The binder covered a surface formed mainly by one helix of the target and the long loop that follows it, where hydrophobic side chains lay among charged ones. The target was a 2'-5' RNA ligase family protein from Agromyces.

Target sequence: MGYFVVVLPVERMRVGDEFPVGTWPLHLTVIPPFRTPADADEVAAVLADASGEASALPLRLGADAMFGRKHDVPVRLVEDPDGVEMALHVHLLDALVRVAVRPDALDHVGAGHRPHITHQPDARTEEGDELVLRQLALIDMRPPGGGRRVAWVRDLPDA

Starting minibinder, 76 residues: SSKEEAFEKFKEEAYDDFIEKAQEIAEKHNGKDPEEFLKKYDELVKEVKDKFYDFFSSFGDDDKELYEDFLSDYYQ

Computed backbone of the complex, before any changes:
């Protein structure tokens, strides 16, 4: 069973990049952690087909919030007034269902999706910042040897 | 424990049913009606959550934390 997440990283990732469980590069999670009988290549093929018309996402960073069931995960909310990030989420989710996607947390897919950037120890965001997210990435949550590994990337062209 | 074993079996069966139904929804829409896909997917998510709630309610309120722990790990 494969275990993956789909993200829009703030800074460019490369296939094969690795990072520890507790310290990720800054990113917006588009599809939260999910299990699938598919391997990374099969998932990547689905993402490549589904994201062929996706463009770079200009976003504005909003307020701090506390997420998680215990309200203990600090995040930066992301404003999506035109629903562009939500549309990408729904489109990728529809495509990924074809590889029998099993999300870990049902509360955070579909209508429950709330775009945000989880705070990381080595990086900082500020309310009001404007970012352009230029890459879609597939992260392997169970690479050989532990940690997390970038399995696939796609540059998103300007609209 | 037998509660943990019953929960794992229930979880596997509930997710197998969810996956099958989600695939039927996606095949019908073929990526061409994202609003209808989202609506149907959300209805299915609610059905699965209701199944988990009913399962844990049958074992009493003390087991509610197991359900909540099941949902807690995706904010990494």

The binder's first two helices lay against target Leu93, Val97, Ala100 and Leu106, with salt bridges to target Arg102 and Asp107. Its third helix and tail reached target Arg69 and His108. All structures and changes in binding were computed, not measured.

Step 1 put isoleucine in place of binder Glu68 and glutamate in place of Gln76, and was flagged as possibly neutral for predicted affinity. Position 68, in the third helix, made no lasting contact in either form, and the terminal residue only grazed the target. The starting design remained the running best.

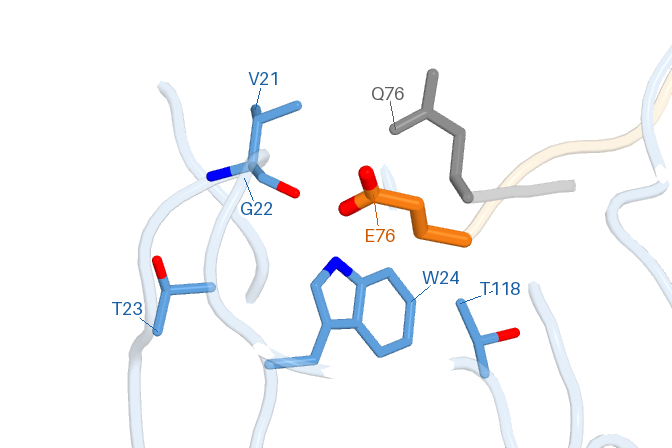
Glutamate in place of Gln76 near target Val21, Trp24 and Thr118, with the old side chain gray, the new one orange and target residues blue. Only one of the repeated predictions is pictured each time, with dashes for its possible hydrogen bonds; a bond that most other predictions lack is treated as absent in the text.

In step 2, with leucine in place of Phe37 and tryptophan in place of Phe70, predicted affinity fell sharply. Binder Phe37, in the second helix, had rested on target Leu93, Asp94 and Val97, whereas leucine met Val90 and Asp94. Position 70 had hardly been involved, so the lost hydrophobic packing at 37 was the likelier cause.

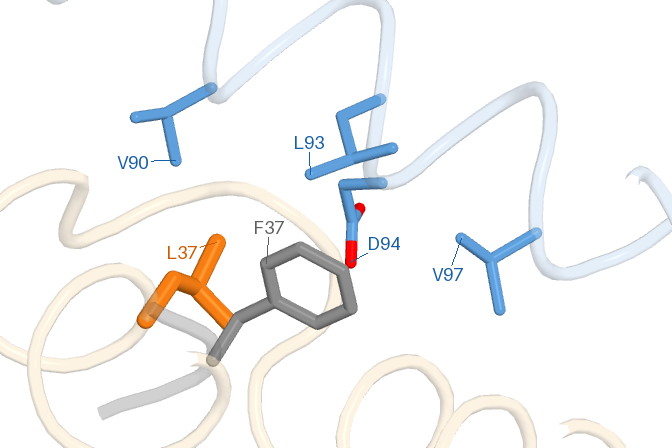
Leucine in place of Phe37, with target Val90, Leu93, Asp94 and Val97.

Step 3, tryptophan in place of Tyr15 and tyrosine in place of Phe37, seemed to hurt modelled binding badly. In the first helix, tryptophan touched more of the target loop but lost the hydrogen bond to its Pro103 backbone. Binder Tyr37 left target Leu93 and Val97, suggesting that an added hydroxyl suited this hydrophobic patch poorly.

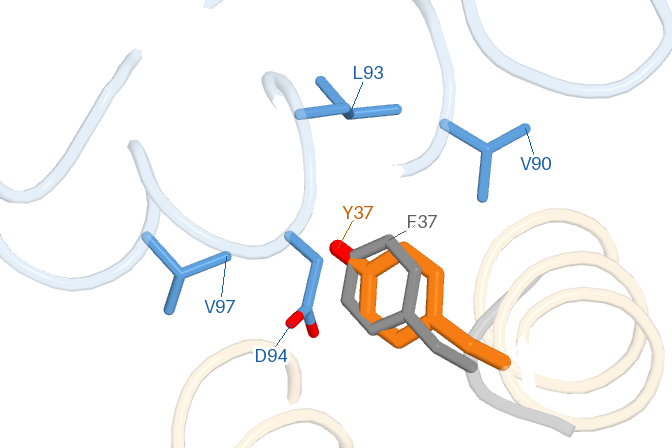
Tyrosine in place of Phe37, with target Val90, Leu93, Asp94 and Val97.

Step 4 placed lysine at Glu24, methionine at Asp69 and glutamate at Tyr74, and the prediction flagged little change in affinity. Position 24 stayed out of contact. The binder lost Asp69's salt bridge to target Arg69 and Tyr74's packing against target Pro33, Ala105 and His108, so these contacts appeared dispensable. None of the substitutions was kept.

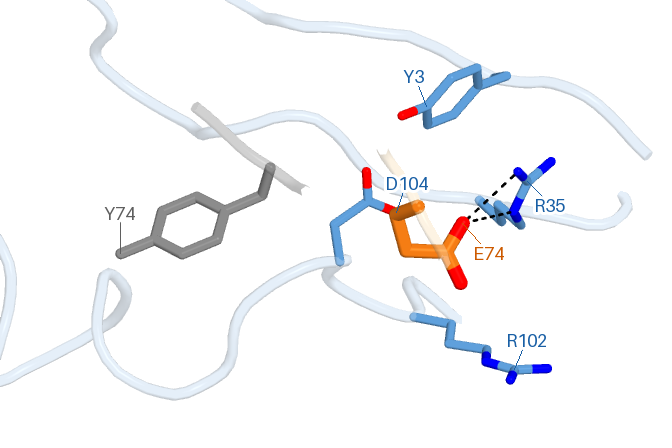
Glutamate in place of Tyr74 near target Arg35, Arg102 and Asp104, with the old binder laid onto the new pose.

In step 5, with threonine in place of Leu71 and glycine in place of Asp73, predicted affinity rose. Leu71, at the end of the binder's third helix, had only brushed the target loop. Threonine formed backbone-to-backbone hydrogen bonds with target Leu106 and Asp107, plus a side-chain bond to Asp107, and binder Gln76 gained a backbone bond to target Thr118. A flexible glycine may have let the tail settle closer, although the two effects were not separated. This variant became the running best.

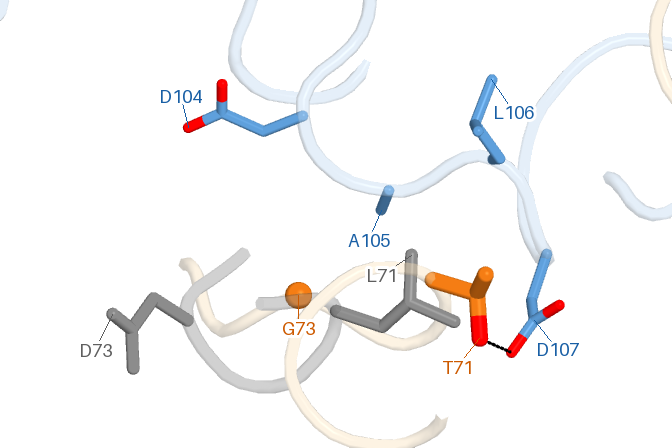
Threonine in place of Leu71 and glycine in place of Asp73, beside target Asp104 to Asp107.

Step 6, aspartate in place of Gln23, alanine in place of Phe37 and proline in place of Asp69, appeared very damaging to predicted binding. The binder could not be placed reliably, so its new contacts were unknown. Gln23 and Phe37 had both met target Val97, and Asp69 had paired with target Arg69. Removing the ring or putting proline in a helix could each have contributed.

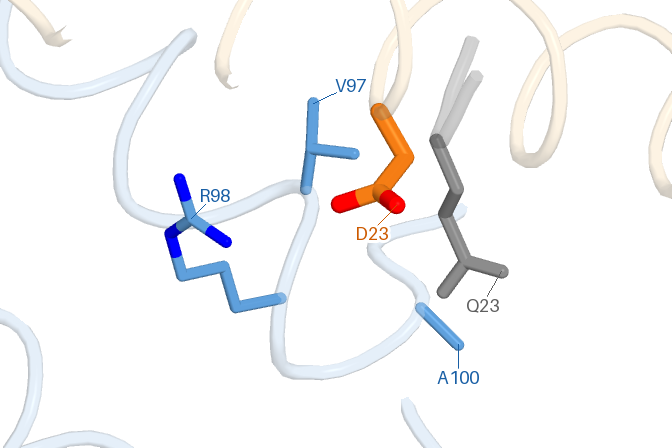
Aspartate in place of Gln23, with target Val97, Arg98 and Ala100.

Step 7 put serine in place of Ile19 and phenylalanine in place of Tyr41, and registered as roughly neutral for computed affinity. Serine still touched target Ala100, though no longer Arg102. Phenylalanine kept target Leu93 and Val109, implying that the hydroxyl at 41 was not essential. The running best was unchanged.

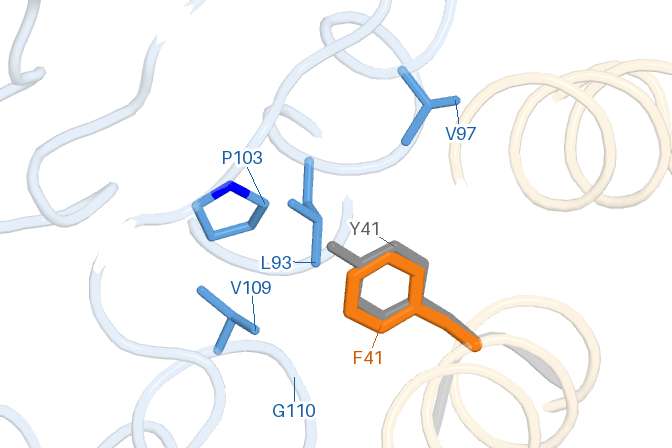
Phenylalanine in place of Tyr41, with target Leu93, Val97, Val109 and Gly110.

For the step 8 variant, with phenylalanine at Tyr15, alanine at Phe18 and asparagine at Phe37, predicted affinity fell. Phenylalanine could not make the bond to target Pro103, and alanine gave up only light contacts. Asparagine hydrogen-bonded to target Asp94 but left Leu93 and Val97, probably a poor exchange for a hydrophobic ring.

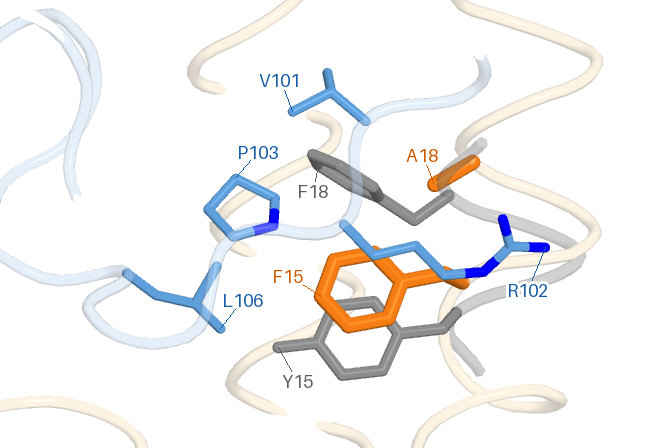
Phenylalanine in place of Tyr15 and alanine in place of Phe18, with target Val101, Arg102, Pro103 and Leu106.

Step 9, aspartate in place of Ile19 and glutamate in place of Gln23, seemed to weaken modelled binding. Aspartate gained a salt bridge to target Arg102, but glutamate lost the hydrogen bond to the target's Val97 backbone. An amide can donate to a backbone carbonyl and a carboxylate cannot, which may have outweighed the new charge pair.

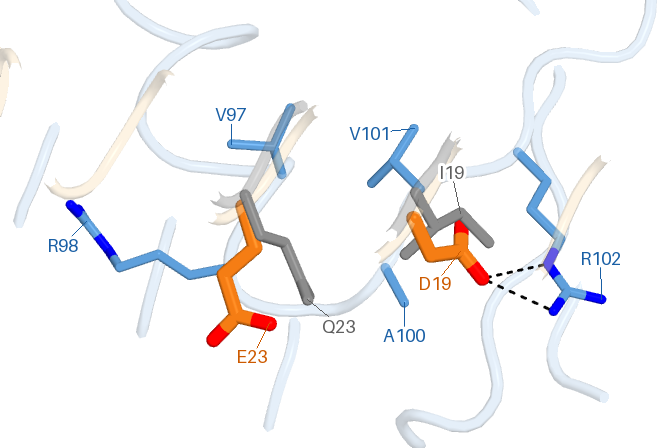
Aspartate in place of Ile19 and glutamate in place of Gln23, with target Val97, Ala100 and Arg102.

Step 10 placed methionine at Gln23, lysine at Ala26 and aspartate at Pro34, with no clear shift flagged in predicted affinity. Methionine lost the backbone bond but lay against target Val97 and Ala100. Lysine formed a salt bridge with target Asp94, while aspartate bonded to target His91 and brought a like charge near Asp94. Gains and losses may have cancelled, and nothing was carried forward.

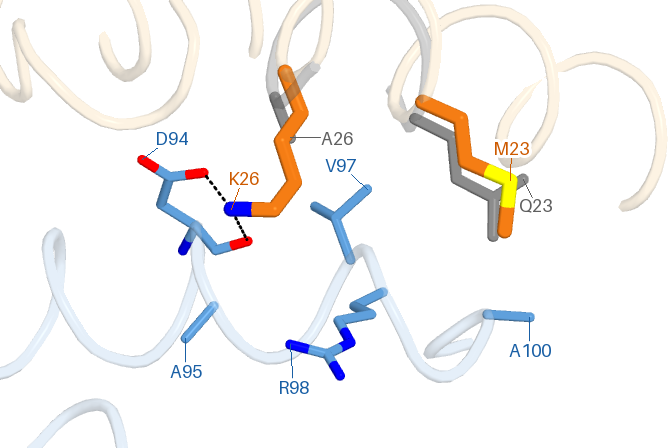
Lysine in place of Ala26 and methionine in place of Gln23, with target Asp94, Val97 and Ala100.

In step 11, with proline in place of Ile19 and isoleucine in place of Thr71, expected affinity stayed level. Proline still met target Ala100. Isoleucine preserved the backbone bonds to target Leu106 and Asp107 and replaced the hydroxyl's bond with packing, suggesting that the backbone pairing mattered more than the hydroxyl. The running best stood.

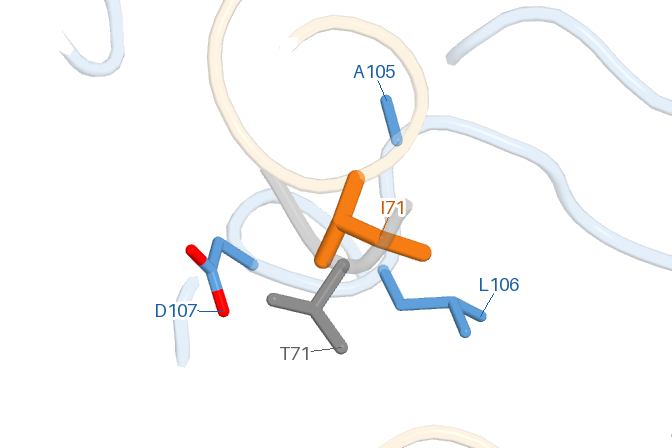
Isoleucine in place of Thr71, with target Ala105, Leu106 and Asp107.

Step 12, aspartate in place of Ala26, arginine in place of Gly73 and tryptophan in place of Gln76, looked severely harmful to predicted binding. No dependable arrangement of the complex emerged, so contacts could not explain the result. A charge where Ala26 had touched target Val97 was one plausible cause, and added bulk in the tail another.

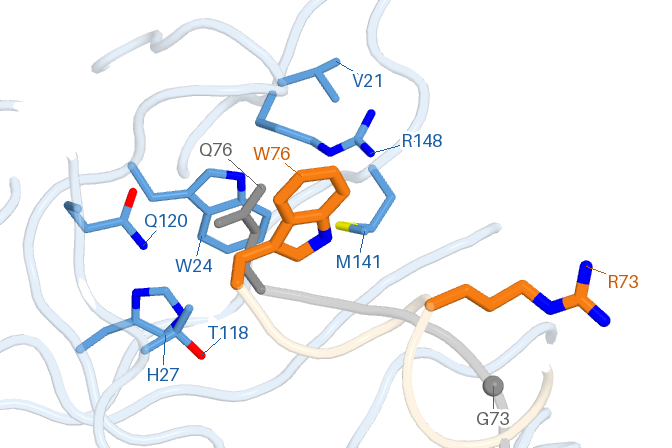
Tryptophan in place of Gln76 and arginine in place of Gly73, with target Trp24, His27, Thr118 and Met141.

Step 13 placed tryptophan at Tyr15, tyrosine at Asp69 and methionine at Tyr75, and was flagged as making little difference to computed affinity. The new side chains still lay against target Arg102, Arg69 and His108, respectively, and the variant was not kept. Tolerance of tryptophan here pointed to binder Tyr37 as the main problem in step 3.

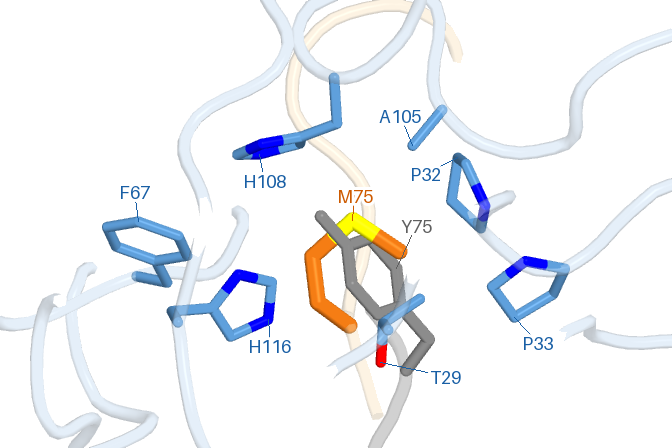
Methionine in place of Tyr75, with target Phe67, His108 and His116.

For the step 14 variant, with isoleucine in place of Ala26 and tyrosine in place of Phe37, predicted affinity dropped steeply. The binder's position was too uncertain to assign contacts. Both original residues had touched target Val97, so enlarging them together may have crowded that patch.

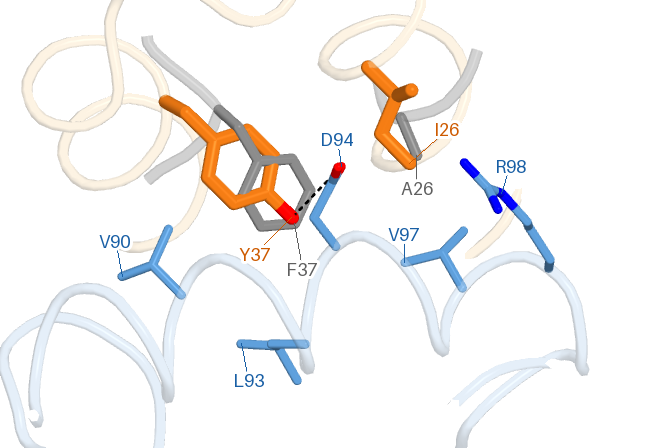
Tyrosine in place of Phe37 and isoleucine in place of Ala26, with target Leu93, Asp94 and Val97.

Step 15, phenylalanine in place of both Tyr15 and Asp42 and methionine in place of Phe37, seemed to impair modelled binding greatly. Methionine lost target Leu93, which binder Phe42 now touched, and binder Ala22 and Gln23 came away from target Val97. The bond from position 15 to target Pro103 also disappeared. The helices had apparently shifted into a poorer fit.

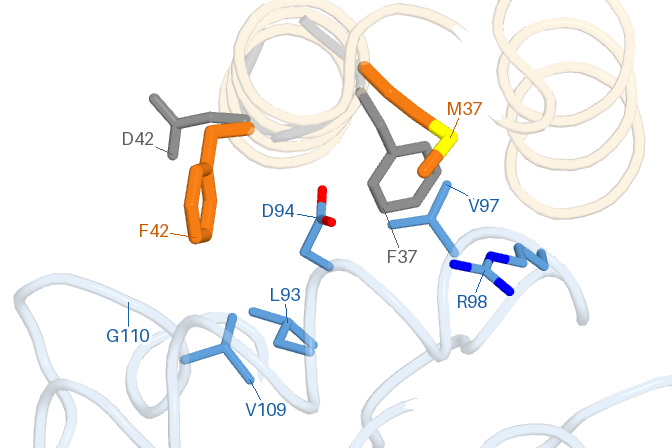
Methionine in place of Phe37 and phenylalanine in place of Asp42 near target Leu93, Val97 and Val109, with the old binder laid onto the new pose.

Step 16 put valine in place of Ile19, threonine in place of His29 and alanine in place of Pro34, and the prediction flagged a possible affinity gain. Threonine, late in the first helix, hydrogen-bonded to target Asp94, where histidine had made no stable contact. Valine kept target Ala100 but not Arg102, and alanine, like proline, only skimmed target Val90. The new bond was a plausible but unisolated cause. All three substitutions entered the running best.

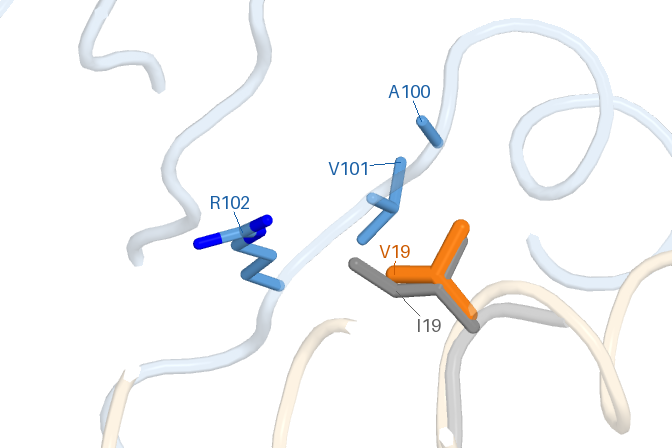
Valine in place of Ile19, with target Ala100, Val101 and Arg102.

In step 17, with aspartate in place of Tyr15 and asparagine in place of Gln76, predicted affinity declined. Aspartate paired with target Arg35 but lost the Pro103 bond, and binder Glu12 lost its salt bridge to target Arg102. Asparagine gave up packing against target Trp24 and backbone bonds to Thr29 and Thr118. Either site could have been responsible.

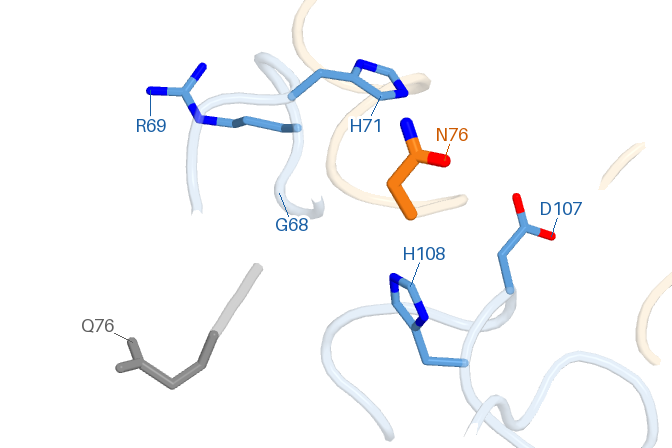
Asparagine in place of Gln76 near target Arg69, Asp107 and His108, with the old binder laid onto the new pose.

Step 18, asparagine in place of Gln23, tryptophan in place of Tyr41 and tyrosine in place of Phe52, appeared to reduce computed binding. Asparagine, perhaps too short, lost the bond to the target's Val97 backbone, and tyrosine came away from target Leu106. Tryptophan retained target Leu93 and Val109, although its bulk may also have contributed.

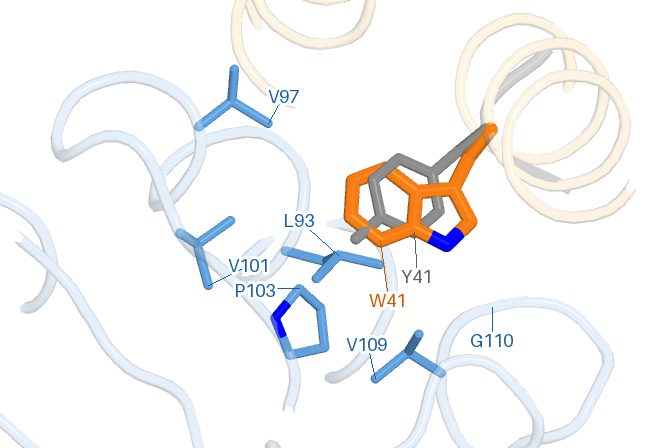
Tryptophan in place of Tyr41, with target Leu93, Pro103 and Val109.

The best design overall came from step 16 and differed from the start by Val19, Thr29, Ala34, Thr71 and Gly73. It was predicted to bind far better than the starting design, with a confidently modelled interface.

Final sequence: SSKEEAFEKFKEEAYDDFVEKAQEIAEKTNGKDAEEFLKKYDELVKEVKDKFYDFFSSFGDDDKELYEDFTSGYYQ

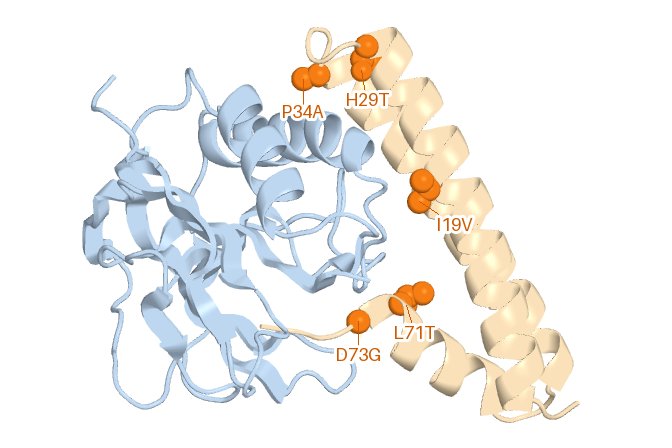
The final complex, with the target pale blue, the binder pale orange and side chains that differ from the start as orange spheres.

Taken together, the predictions favored phenylalanine at binder position 37, against target Leu93, Asp94 and Val97. Every variant that replaced it fared worse, although none changed it alone. Around it, the favored design had an aromatic ring at 41, small residues at 22 and 26, and hydrogen-bond donors at 23 and 29 for the target's Val97 backbone and Asp94. Along the target loop, it set an aromatic residue at 15 against Arg102 and hydrophobic residues at 45, 48 and 52 against Leu106. Threonine or isoleucine at 71, with glycine at 73, supported backbone pairing with target Leu106 and Asp107.

Binder positions 19, 69, 74 and 75 tolerated quite different side chains. The predictions disfavored combinations that placed acidic residues at 15, 23 or 26, shortened Gln23, or added bulk at 73 and 76. New salt bridges did not bring a predicted gain in variants that also gave up hydrogen bonds to the target's backbone.